# Editing a nanobody against a DUF2845 protein

The target is a DUF2845 domain-containing protein from Alteromonadaceae, possibly just one domain of it.

Target sequence: MRYFGVLFILFSLTAFAQDTNRVSNIKCKGGWVTSGTSKLEVISYCGQPKYTDVTSGDNMVKSEDLLYTIKRKDYIISFSNGKVVHMGTIK

Starting nanobody, numbered sequentially along the chain: QVQLQESGGGLVQPGGSLRLSCAASGSDVSGAIVGWYRQAPGKQREPVAISLTNGNLLYAEPVKGRFTISRDNAQNKVYLQMNSLKPEDTAVYYCWLNSDDDDDISWGQGTQVTVSS

Co-folded model of the target and the binder:
Amino acid sequence: MRYFGVLFILFSLTAFAQDTNRVSNIKCKGGWVTSGTSKLEVISYCGQPKYTDVTSGDNMVKSEDLLYTIKRKDYIISFSNGKVVHMGTIK
Amino acid sequence: QVQLQESGGGLVQPGGSLRLSCAASGSDVSGAIVGWYRQAPGKQREPVAISLTNGNLLYAEPVKGRFTISRDNAQNKVYLQMNSLKPEDTAVYYCWLNSDDDDDISWGQGTQVTVSS
């Protein structure tokens, strides 16, 4: 019985299945993160992310997600071309 | 208390080089995220370079390929090597340090870099 193939599918599901409740702002130690904040500003304000995922790497648009845990809440901050375009909480 | 002291700024011609130094005390750079911001006259402070604890280096687009951030954990220092300097690089440069042991980000006083013929 080859159950290891299912394990690889679970890794794909973590990158795909993130569902979030949108927030407009995130308060980090160094300041507020809003739409349009640069990736470098986010990292300087919020520290090292728990996880980084590149969601698209095409020639014209680079998309990334950063995961932060702040006061026991998990946030996903999503970037397009190095600027915040979406922020949300995970339960 | 964490204190950061920048040095190495000055007047340089376009195409020239400068090396900025940042001496840290009260916290170890080896366990912290460190970096450089700059503020040009009439502009908001903007990030330049970040060194993560895992060794990854991040740069703002205008400085990629020209600037290099590095650290000396033994001397508790952070550096910014600036090559191929342009007039638009003229700014006050600030070192900063973000440690999990501290409630606030630490900032230096700044060092002036002027690129002018």
């Amino acid at each position: 019985m080859r159950y290891f193939g299912v394990l690889f599918i679970l890794f794909s599901l973590t990158a795909f299945a993130q569902d979030t409740n949108r927030v407009s702002n995130i308060k980090c130690k160094g300041g507020w993160v809003t739409s349009g904040t640069s990736k470098l500003e986010v990292i300087s304000y919020c520290g090292q992310p728990k996880y980084t995922d590149v969601t698209s790497g095409d020639n014209m648009v680079k998309s990334e997600d950063l995961l932060y845990t702040i006061k026991r809440k998990d946030y996903i901050i999503s970037f397009s071309n190095g600027k915040v375009v979406h922020m949300g909480t995970i339960k | 208390q964490v204190q950061l002291q920048e040095s190495g700024g000055g007047l340089v011609q376009p195409g020239g080089s400068l090396r900025l130094s940042c001496a840290a005390s009260g916290s170890d750079v080896s366990g912290a995220i460190v970096g450089w911001y700059r503020q040009a006259p009439g502009k908001q402070r903007e990030p330049v370079a970040i060194s993560l604890t895992n060794g990854n280096l991040l740069y703002a687009e205008p400085v990629k390929g020209r600037f290099t951030i590095s650290r000396d954990n033994a001397q508790n220092k952070v550096y910014l090597q600036m090559n191929s300097l342009k007039p638009e690089d003229t700014a006050v440069y600030y070192c900063w340090l973000n440690s999990d042991d501290d409630d606030d980000i630490s900032w230096g006083q700044g060092t002036q870099v002027t690129v002018s013929s």

All structures and outcomes here are computed rather than measured, and real binding may differ.

## The loops facing target Gln48 and Lys29

Problem: Consider T53I in the binder's CDR2, where Thr53 hydrogen-bonds to target Gln48. Does it raise, lower, or preserve predicted binding?

Solution: It raises it, and this mutant becomes the parent for further edits. Ile53 loses the hydrogen bond and only grazes target Gln48, so the contacts do not explain the gain.

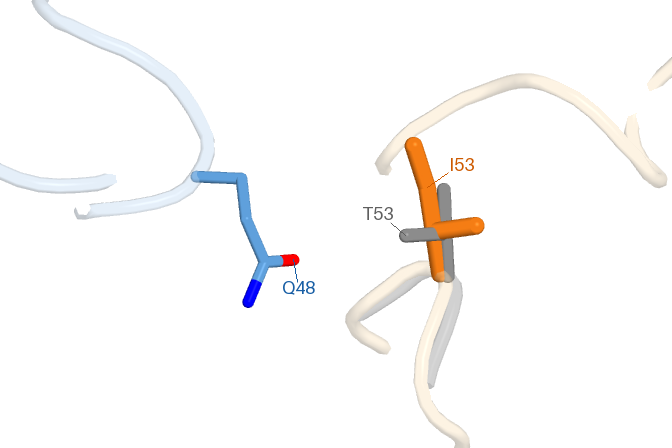
T53I beside target Gln48, with the old side chain gray, the new one orange and target residues blue. The close-ups each come from a single predicted structure, whose polar contacts are dashed; only those that persist from model to model count as bonds in the text.

Problem: D100I replaces a CDR3 aspartate that brushes target Lys29. What is the expected binding consequence?

Solution: Decline. Ile100 still brushes the lysine, but contacts shift elsewhere: binder Leu58 trades target Leu40 for Ile43, and binder Asn98 loses a hydrogen bond to the target's Ser44 backbone. The aspartate may have attracted the positive lysine even without close contact.

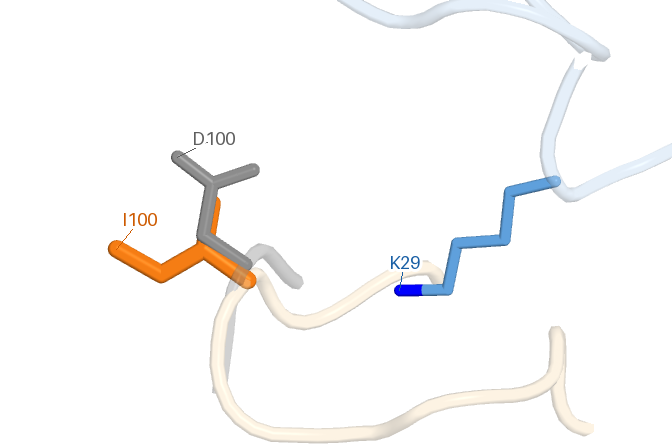
D100I near target Lys29.

Problem: Binder Asp100 and Asp104 both lie at the fringe of target Lys29. Could D100N with D104Y give a tighter hold?

Solution: No, the predicted hold is looser. Asn100 has no lasting contact, and Tyr104 only skims the lysine. Removing negative charge may again be the cost, though neither edit can be blamed individually.

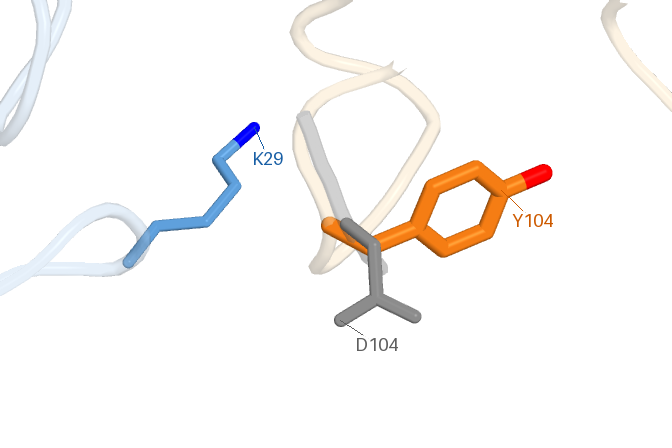
D104Y near target Lys29.

Problem: Consider N54Q with N98Q. Binder Asn54 grazes target Gln48, while Asn98 in CDR3 hydrogen-bonds to target Lys29 and the Ser44 backbone. Does modelled binding rise, fall, or hold?

Solution: It falls sharply, and the binder cannot be placed reliably. Glutamine keeps the amide but adds a carbon, which might overshoot the partners of position 98. The edit at 54 could also contribute.

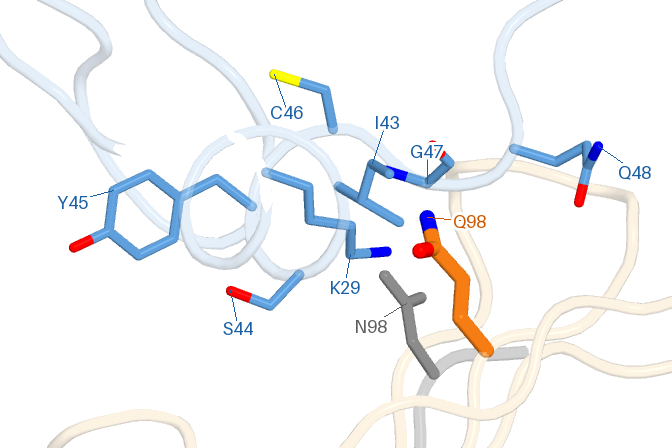
N98Q with target Lys29 and the stretch from Ile43 to Gln48.

Problem: I53V shortens the binder side chain that grazes target Gln48. What verdict describes its predicted effect on binding?

Solution: None, or close to it, so the parent keeps Ile53. Val53 makes the same faint contact; binder Asn98 gains packing on target Lys29, while binder Leu58 leaves target Leu40. Isoleucine's extra carbon apparently adds little here.

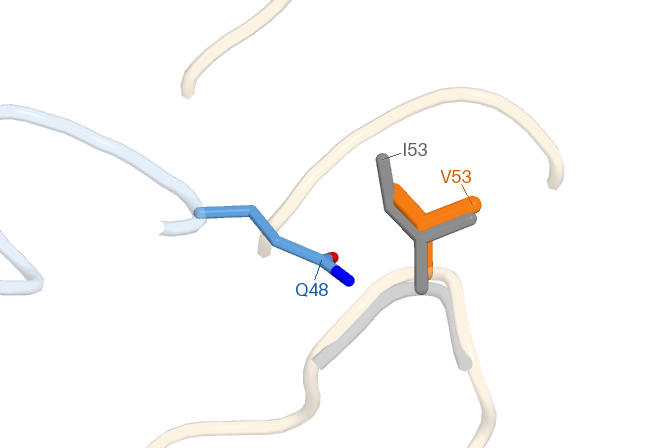
I53V beside target Gln48.

Problem: Could D100W, putting a large ring where binder Asp100 just reaches target Lys29, tighten the hold?

Solution: No, a looser hold is predicted. Trp100 makes no more contact than the aspartate did. Every mutant lacking this carboxylate has fared worse, suggesting that charge matters more than size at this position.

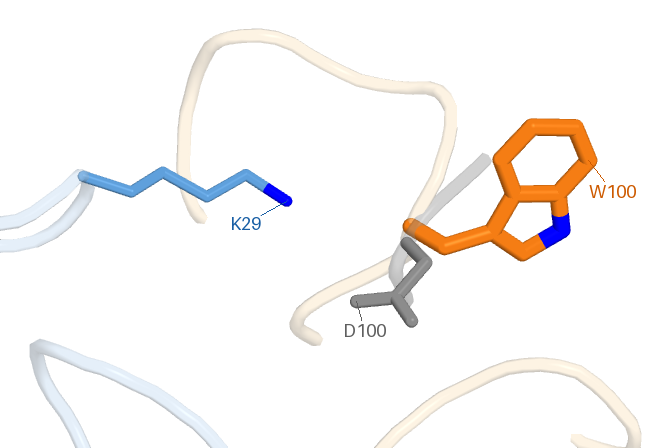
D100W near target Lys29.

## Along the target helix and its edges

Problem: Consider L58I in CDR2, where binder Leu58 rests against Leu40 of the target helix. Does it raise, lower, or preserve computed binding?

Solution: It lowers it. Ile58 still rests on target Leu40, so no lost partner explains the result. Isoleucine branches closer to the backbone and may fit this surface less snugly.

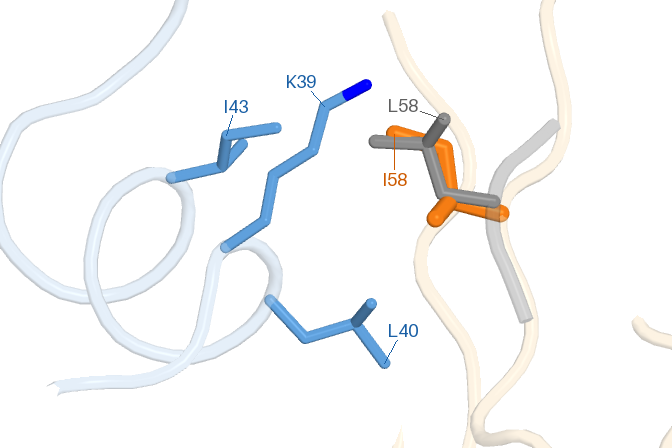
L58I with target Lys39, Leu40 and Ile43.

Problem: N98G and S99M alter adjacent CDR3 residues. Asn98 bonds to target Lys29 and the Ser44 backbone, and Ser99 makes a backbone hydrogen bond with Lys29. What happens to predicted binding?

Solution: Decline, and a steep one, with no dependable binding pose. Glycine has no amide side chain and makes the loop more flexible, which could undo these bonds. Methionine's share cannot be separated.

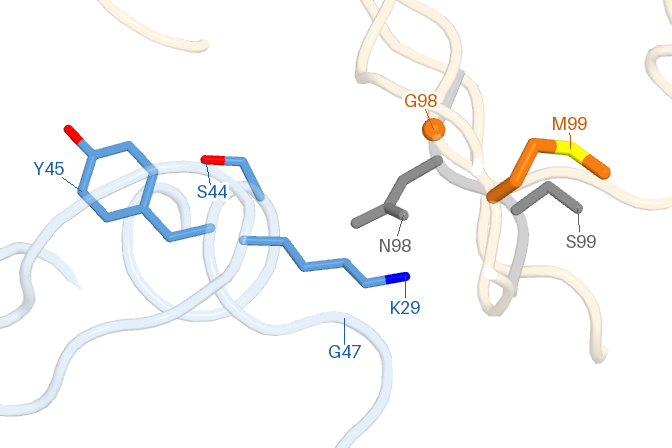
N98G and S99M with target Lys29, Ser44, Tyr45 and Gly47.

Problem: Ile50 in CDR2 sits against target Leu40 and Ile43. Could I50L give the binder a tighter hold?

Solution: No, the modelled hold loosens. Leu50 keeps both partners and adds target Ser44, while binder Ile53 gains a backbone hydrogen bond with target Gln48. These additions leave the decline unexplained, although isoleucine's shape may suit the hydrophobic patch better.

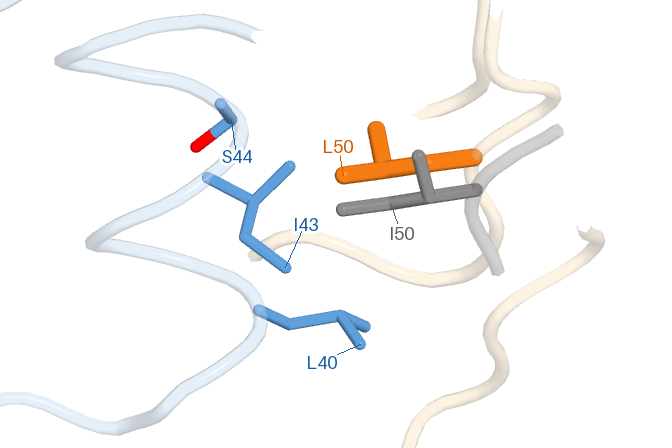
I50L against target Leu40, Ile43 and Ser44.

Problem: Consider I50T with L52F. Binder Ile50 covers target Leu40 and Ile43, and Leu52 lightly touches target Ile43 and Gln48. Is binding expected to rise, fall, or stay level?

Solution: It is expected to fall a long way, and the binder's placement becomes uncertain. Threonine brings a hydroxyl to a greasy patch, and phenylalanine adds bulk nearby. Either could be responsible.

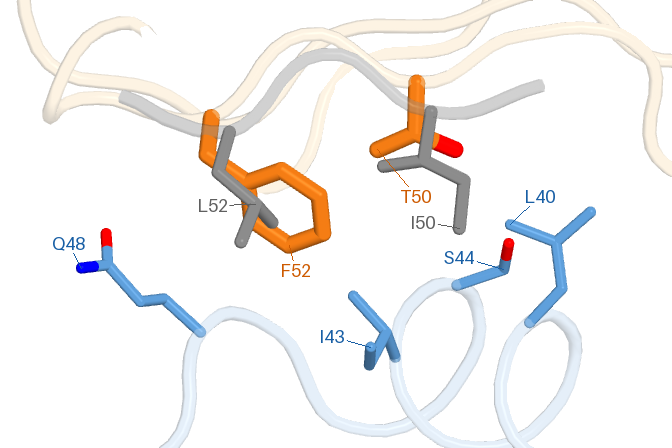
I50T and L52F with target Leu40, Ile43, Ser44 and Gln48.

Problem: I50L now comes with W96I. Binder Ile50 meets target Leu40 and Ile43, and Trp96 in CDR3 lies against target Ser44. Which word sums up the computed change in binding?

Solution: Decline, a severe one that leaves no trustworthy pose. I50L alone was less damaging, so W96I seems to add to the harm. Isoleucine probably cannot fill the space that the broad ring occupies beside the small serine.

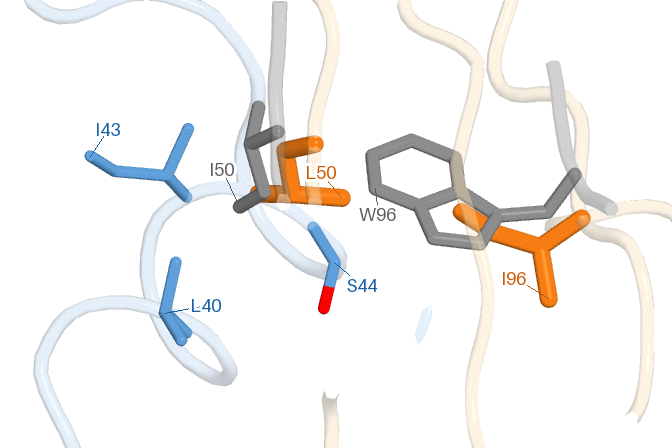
I50L and W96I with target Leu40, Ile43 and Ser44.

Problem: Could I53E with L58I tighten the hold, given that binder Ile53 skims target Gln48 and Leu58 leans on target Leu40?

Solution: No, the predicted hold is much looser, and no convincing complex emerges. L58I alone cost less, which implicates the glutamate. Position 53 may accept a compact nonpolar side chain more readily than a long, charged one.

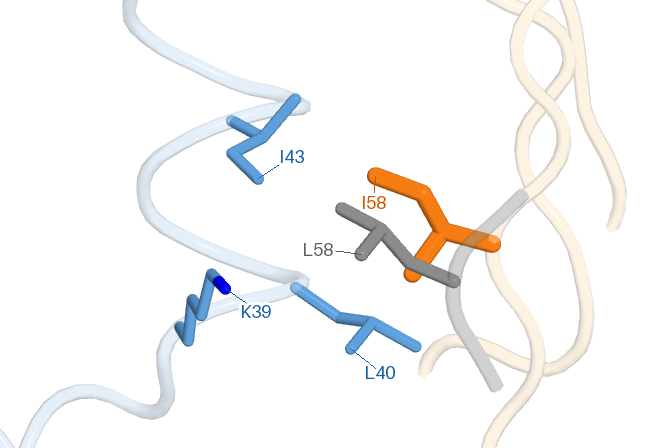
L58I, one edit of the pair, with target Lys39, Leu40 and Ile43.

## The three CDRs around the helix

Problem: Consider L52E with D102E. Binder Leu52 grazes target Ile43 and Gln48, and Asp102 has a backbone hydrogen bond with target Lys29. Does the pair raise, lower, or preserve predicted binding?

Solution: It lowers it. Glu52 forms a salt bridge with target Lys39, but Glu102 loses steady contact. Binder Tyr37 also loses its hydrogen bond to target Ser44, and binder Asn98 its bonds to target Lys29 and Ser44. The salt bridge and some new packing apparently cannot repay those losses.

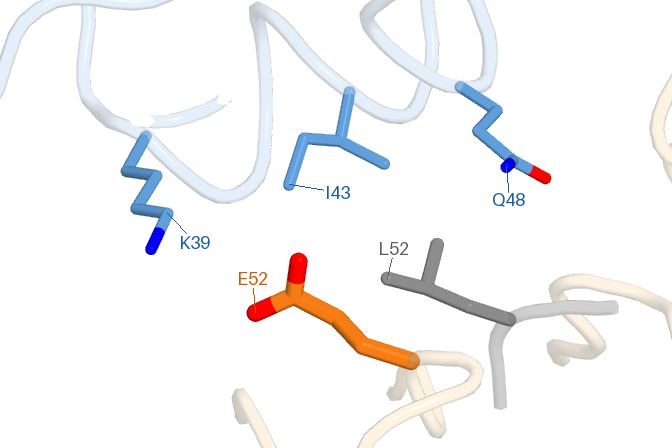
L52E with target Lys39, Ile43 and Gln48.

Problem: Ile33 in CDR1 lies against target Gly47 and Gln48, and binder Asn98 bonds to target Lys29 and the Ser44 backbone. What is the modelled binding consequence of I33Q with N98D?

Solution: Decline, by a wide margin, and the pose is unreliable. Aspartate might attract the lysine, but it cannot donate a hydrogen bond to a backbone carbonyl as asparagine can. A longer, polar residue at 33 is an equally possible cause.

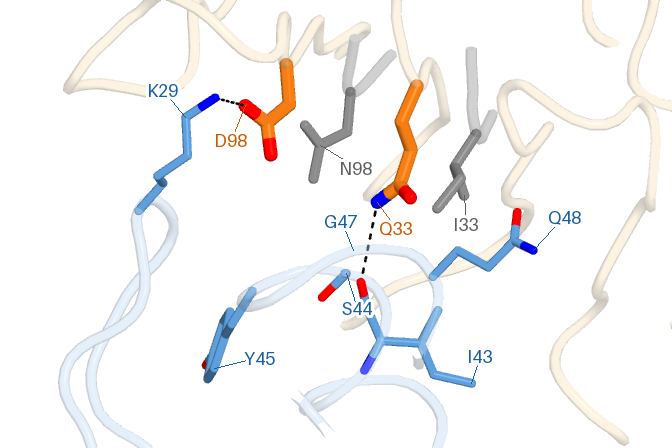
I33Q and N98D with target Lys29, Ser44, Gly47 and Gln48.

Problem: Binder Leu52 just reaches target Ile43 and Gln48, while Ile105 in CDR3 nestles against target Lys29 and Gly30. Could L52I with I105E give a tighter hold?

Solution: No, a far looser hold is expected, with no clear placement. Glutamate near lysine sounds attractive, but this spot may need nonpolar contact with the lysine's carbon chain and the glycine. L52I is not tested separately.

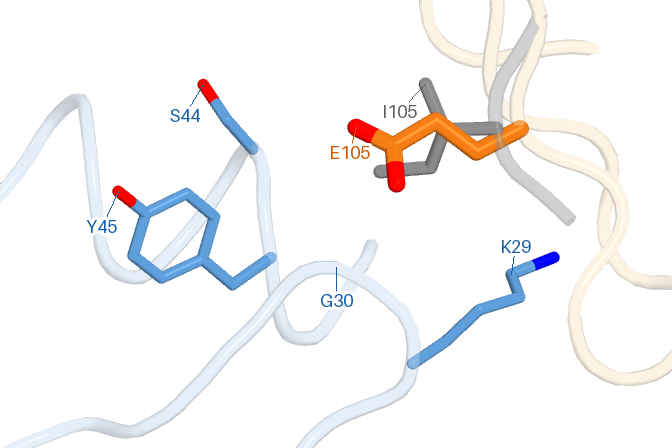
I105E with target Lys29, Gly30, Ser44 and Tyr45, the mutant overlaid on the parent's pose.

Problem: Consider L58W, replacing the binder leucine that rests on target Leu40. Does computed binding go up, go down, or stay put?

Solution: It goes far down, and the binder has no well-defined position. Tryptophan is probably too bulky. Since isoleucine also fared worse, this site seems to select for shape as well as hydrophobicity.

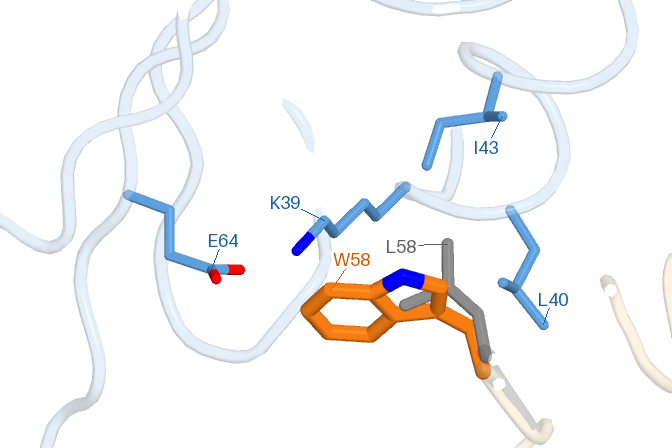
L58W with target Lys39, Leu40, Ile43 and Glu64.

Problem: I33V trims a carbon from the CDR1 residue lying against target Gly47 and Gln48. What, is the predicted effect on binding?

Solution: Improvement, so this mutant becomes the parent. Val33 keeps both partners. Binder Ile53 now packs against target Gln48 and makes a backbone hydrogen bond with it, and binder Ile105 reaches target Tyr45. The smaller side chain may let the neighbouring loops settle closer.

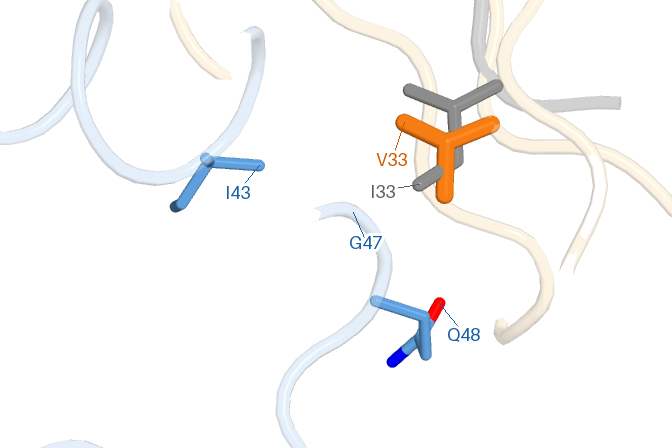
I33V with target Ile43, Gly47 and Gln48.

Problem: Asn56 in CDR2 has no regular target partner, while binder Ile105 touches target Lys29, Gly30 and Tyr45. Could N56E with I105V strengthen the hold?

Solution: Yes, the predicted hold is tighter, and both edits pass into the parent. Glu56 has no steady partner either. Val105 keeps target Lys29 and Gly30 but releases Tyr45, whose backbone gains a hydrogen bond from binder Asn98. Valine may make room for this bond, or glutamate may suit the lysine-bearing surface; the pair does not reveal which edit helps.

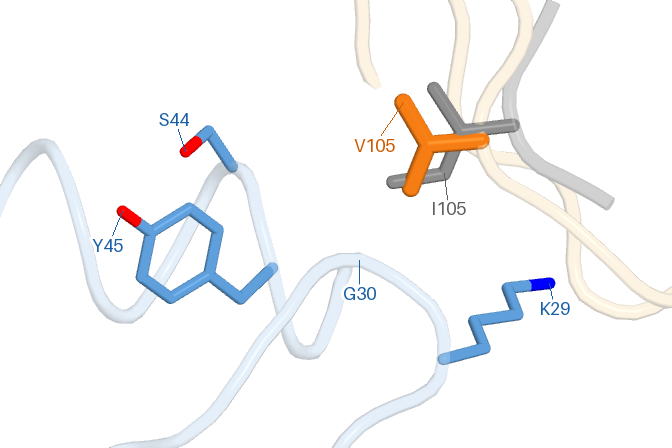
I105V with target Lys29, Gly30, Ser44 and Tyr45.

Problem: Consider L52F with I53M. Binder Leu52 and Ile53 now both press on target Gln48, and Ile53 also has a backbone hydrogen bond with it. Does the pair raise, lower, or preserve modelled binding?

Solution: It lowers it greatly, and the parent stands. Met53 keeps its contacts, but Phe52 switches to target Ile43. Binder Leu58 picks up target Lys39, and binder Val33 loses target Gly47. The added bulk may disturb the fit at the end of the helix, with neither edit singled out.

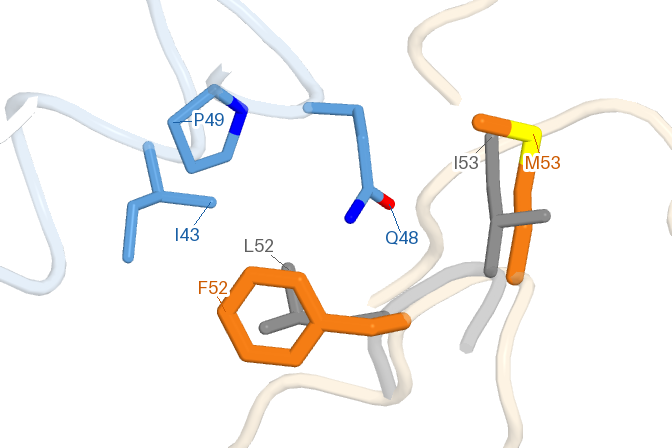
L52F and I53M with target Ile43, Gln48 and Pro49.

## What this target wants from a binder

The best design carries I33V, T53I, N56E and I105V. It is predicted to bind far better than the starting nanobody, with a confidently modelled interface.

Final sequence: QVQLQESGGGLVQPGGSLRLSCAASGSDVSGAVVGWYRQAPGKQREPVAISLINGELLYAEPVKGRFTISRDNAQNKVYLQMNSLKPEDTAVYYCWLNSDDDDDVSWGQGTQVTVSS

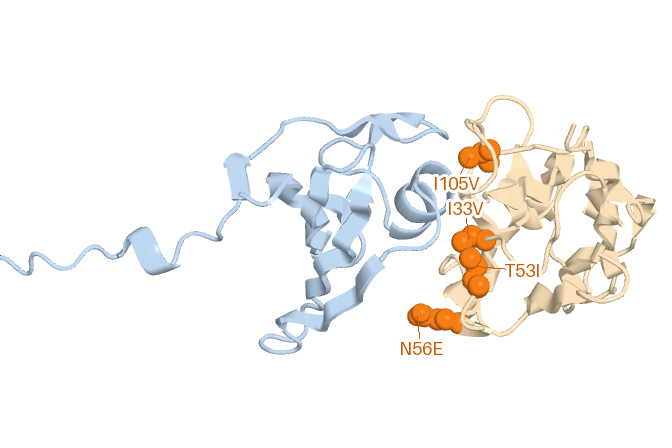
The final complex, with the target pale blue, the binder pale orange and side chains that differ from the start as orange spheres.

Along the target helix, the predictions favor closely fitted hydrophobic side chains. Binder Ile50 covers target Leu40 and Ile43, and binder Leu58 meets Leu40; even swapping isoleucine and leucine is unfavorable at either position. Binder Trp96 lies against target Ser44. The framework contributes Tyr37, hydrogen-bonded to that serine, and Pro47, against target Leu40 and Glu41, though neither is tested by an edit.

At target Gly47 and Gln48, the predictions favor modest nonpolar residues on the binder: valine at 33, leucine at 52 and isoleucine at 53, where valine did about as well when tried.

Around target Lys29, they favor keeping the binder's polar network. Asn98 bonds to the lysine and to the target's Ser44 and Tyr45 backbones, and every mutant replacing it fares far worse, although each carries a second edit. Binder Ser99 and Asp102 add backbone hydrogen bonds, Asp100 probably supplies useful charge, and Val105 gives nonpolar contact with target Lys29 and Gly30.

The predictions argue against bulky rings at binder position 58 and probably 52, against removing the charge at 100, and, more tentatively, against polar or charged residues at 33, 50, 53 and 105. An added contact or salt bridge is no guarantee of better predicted binding, especially when existing hydrogen bonds are lost.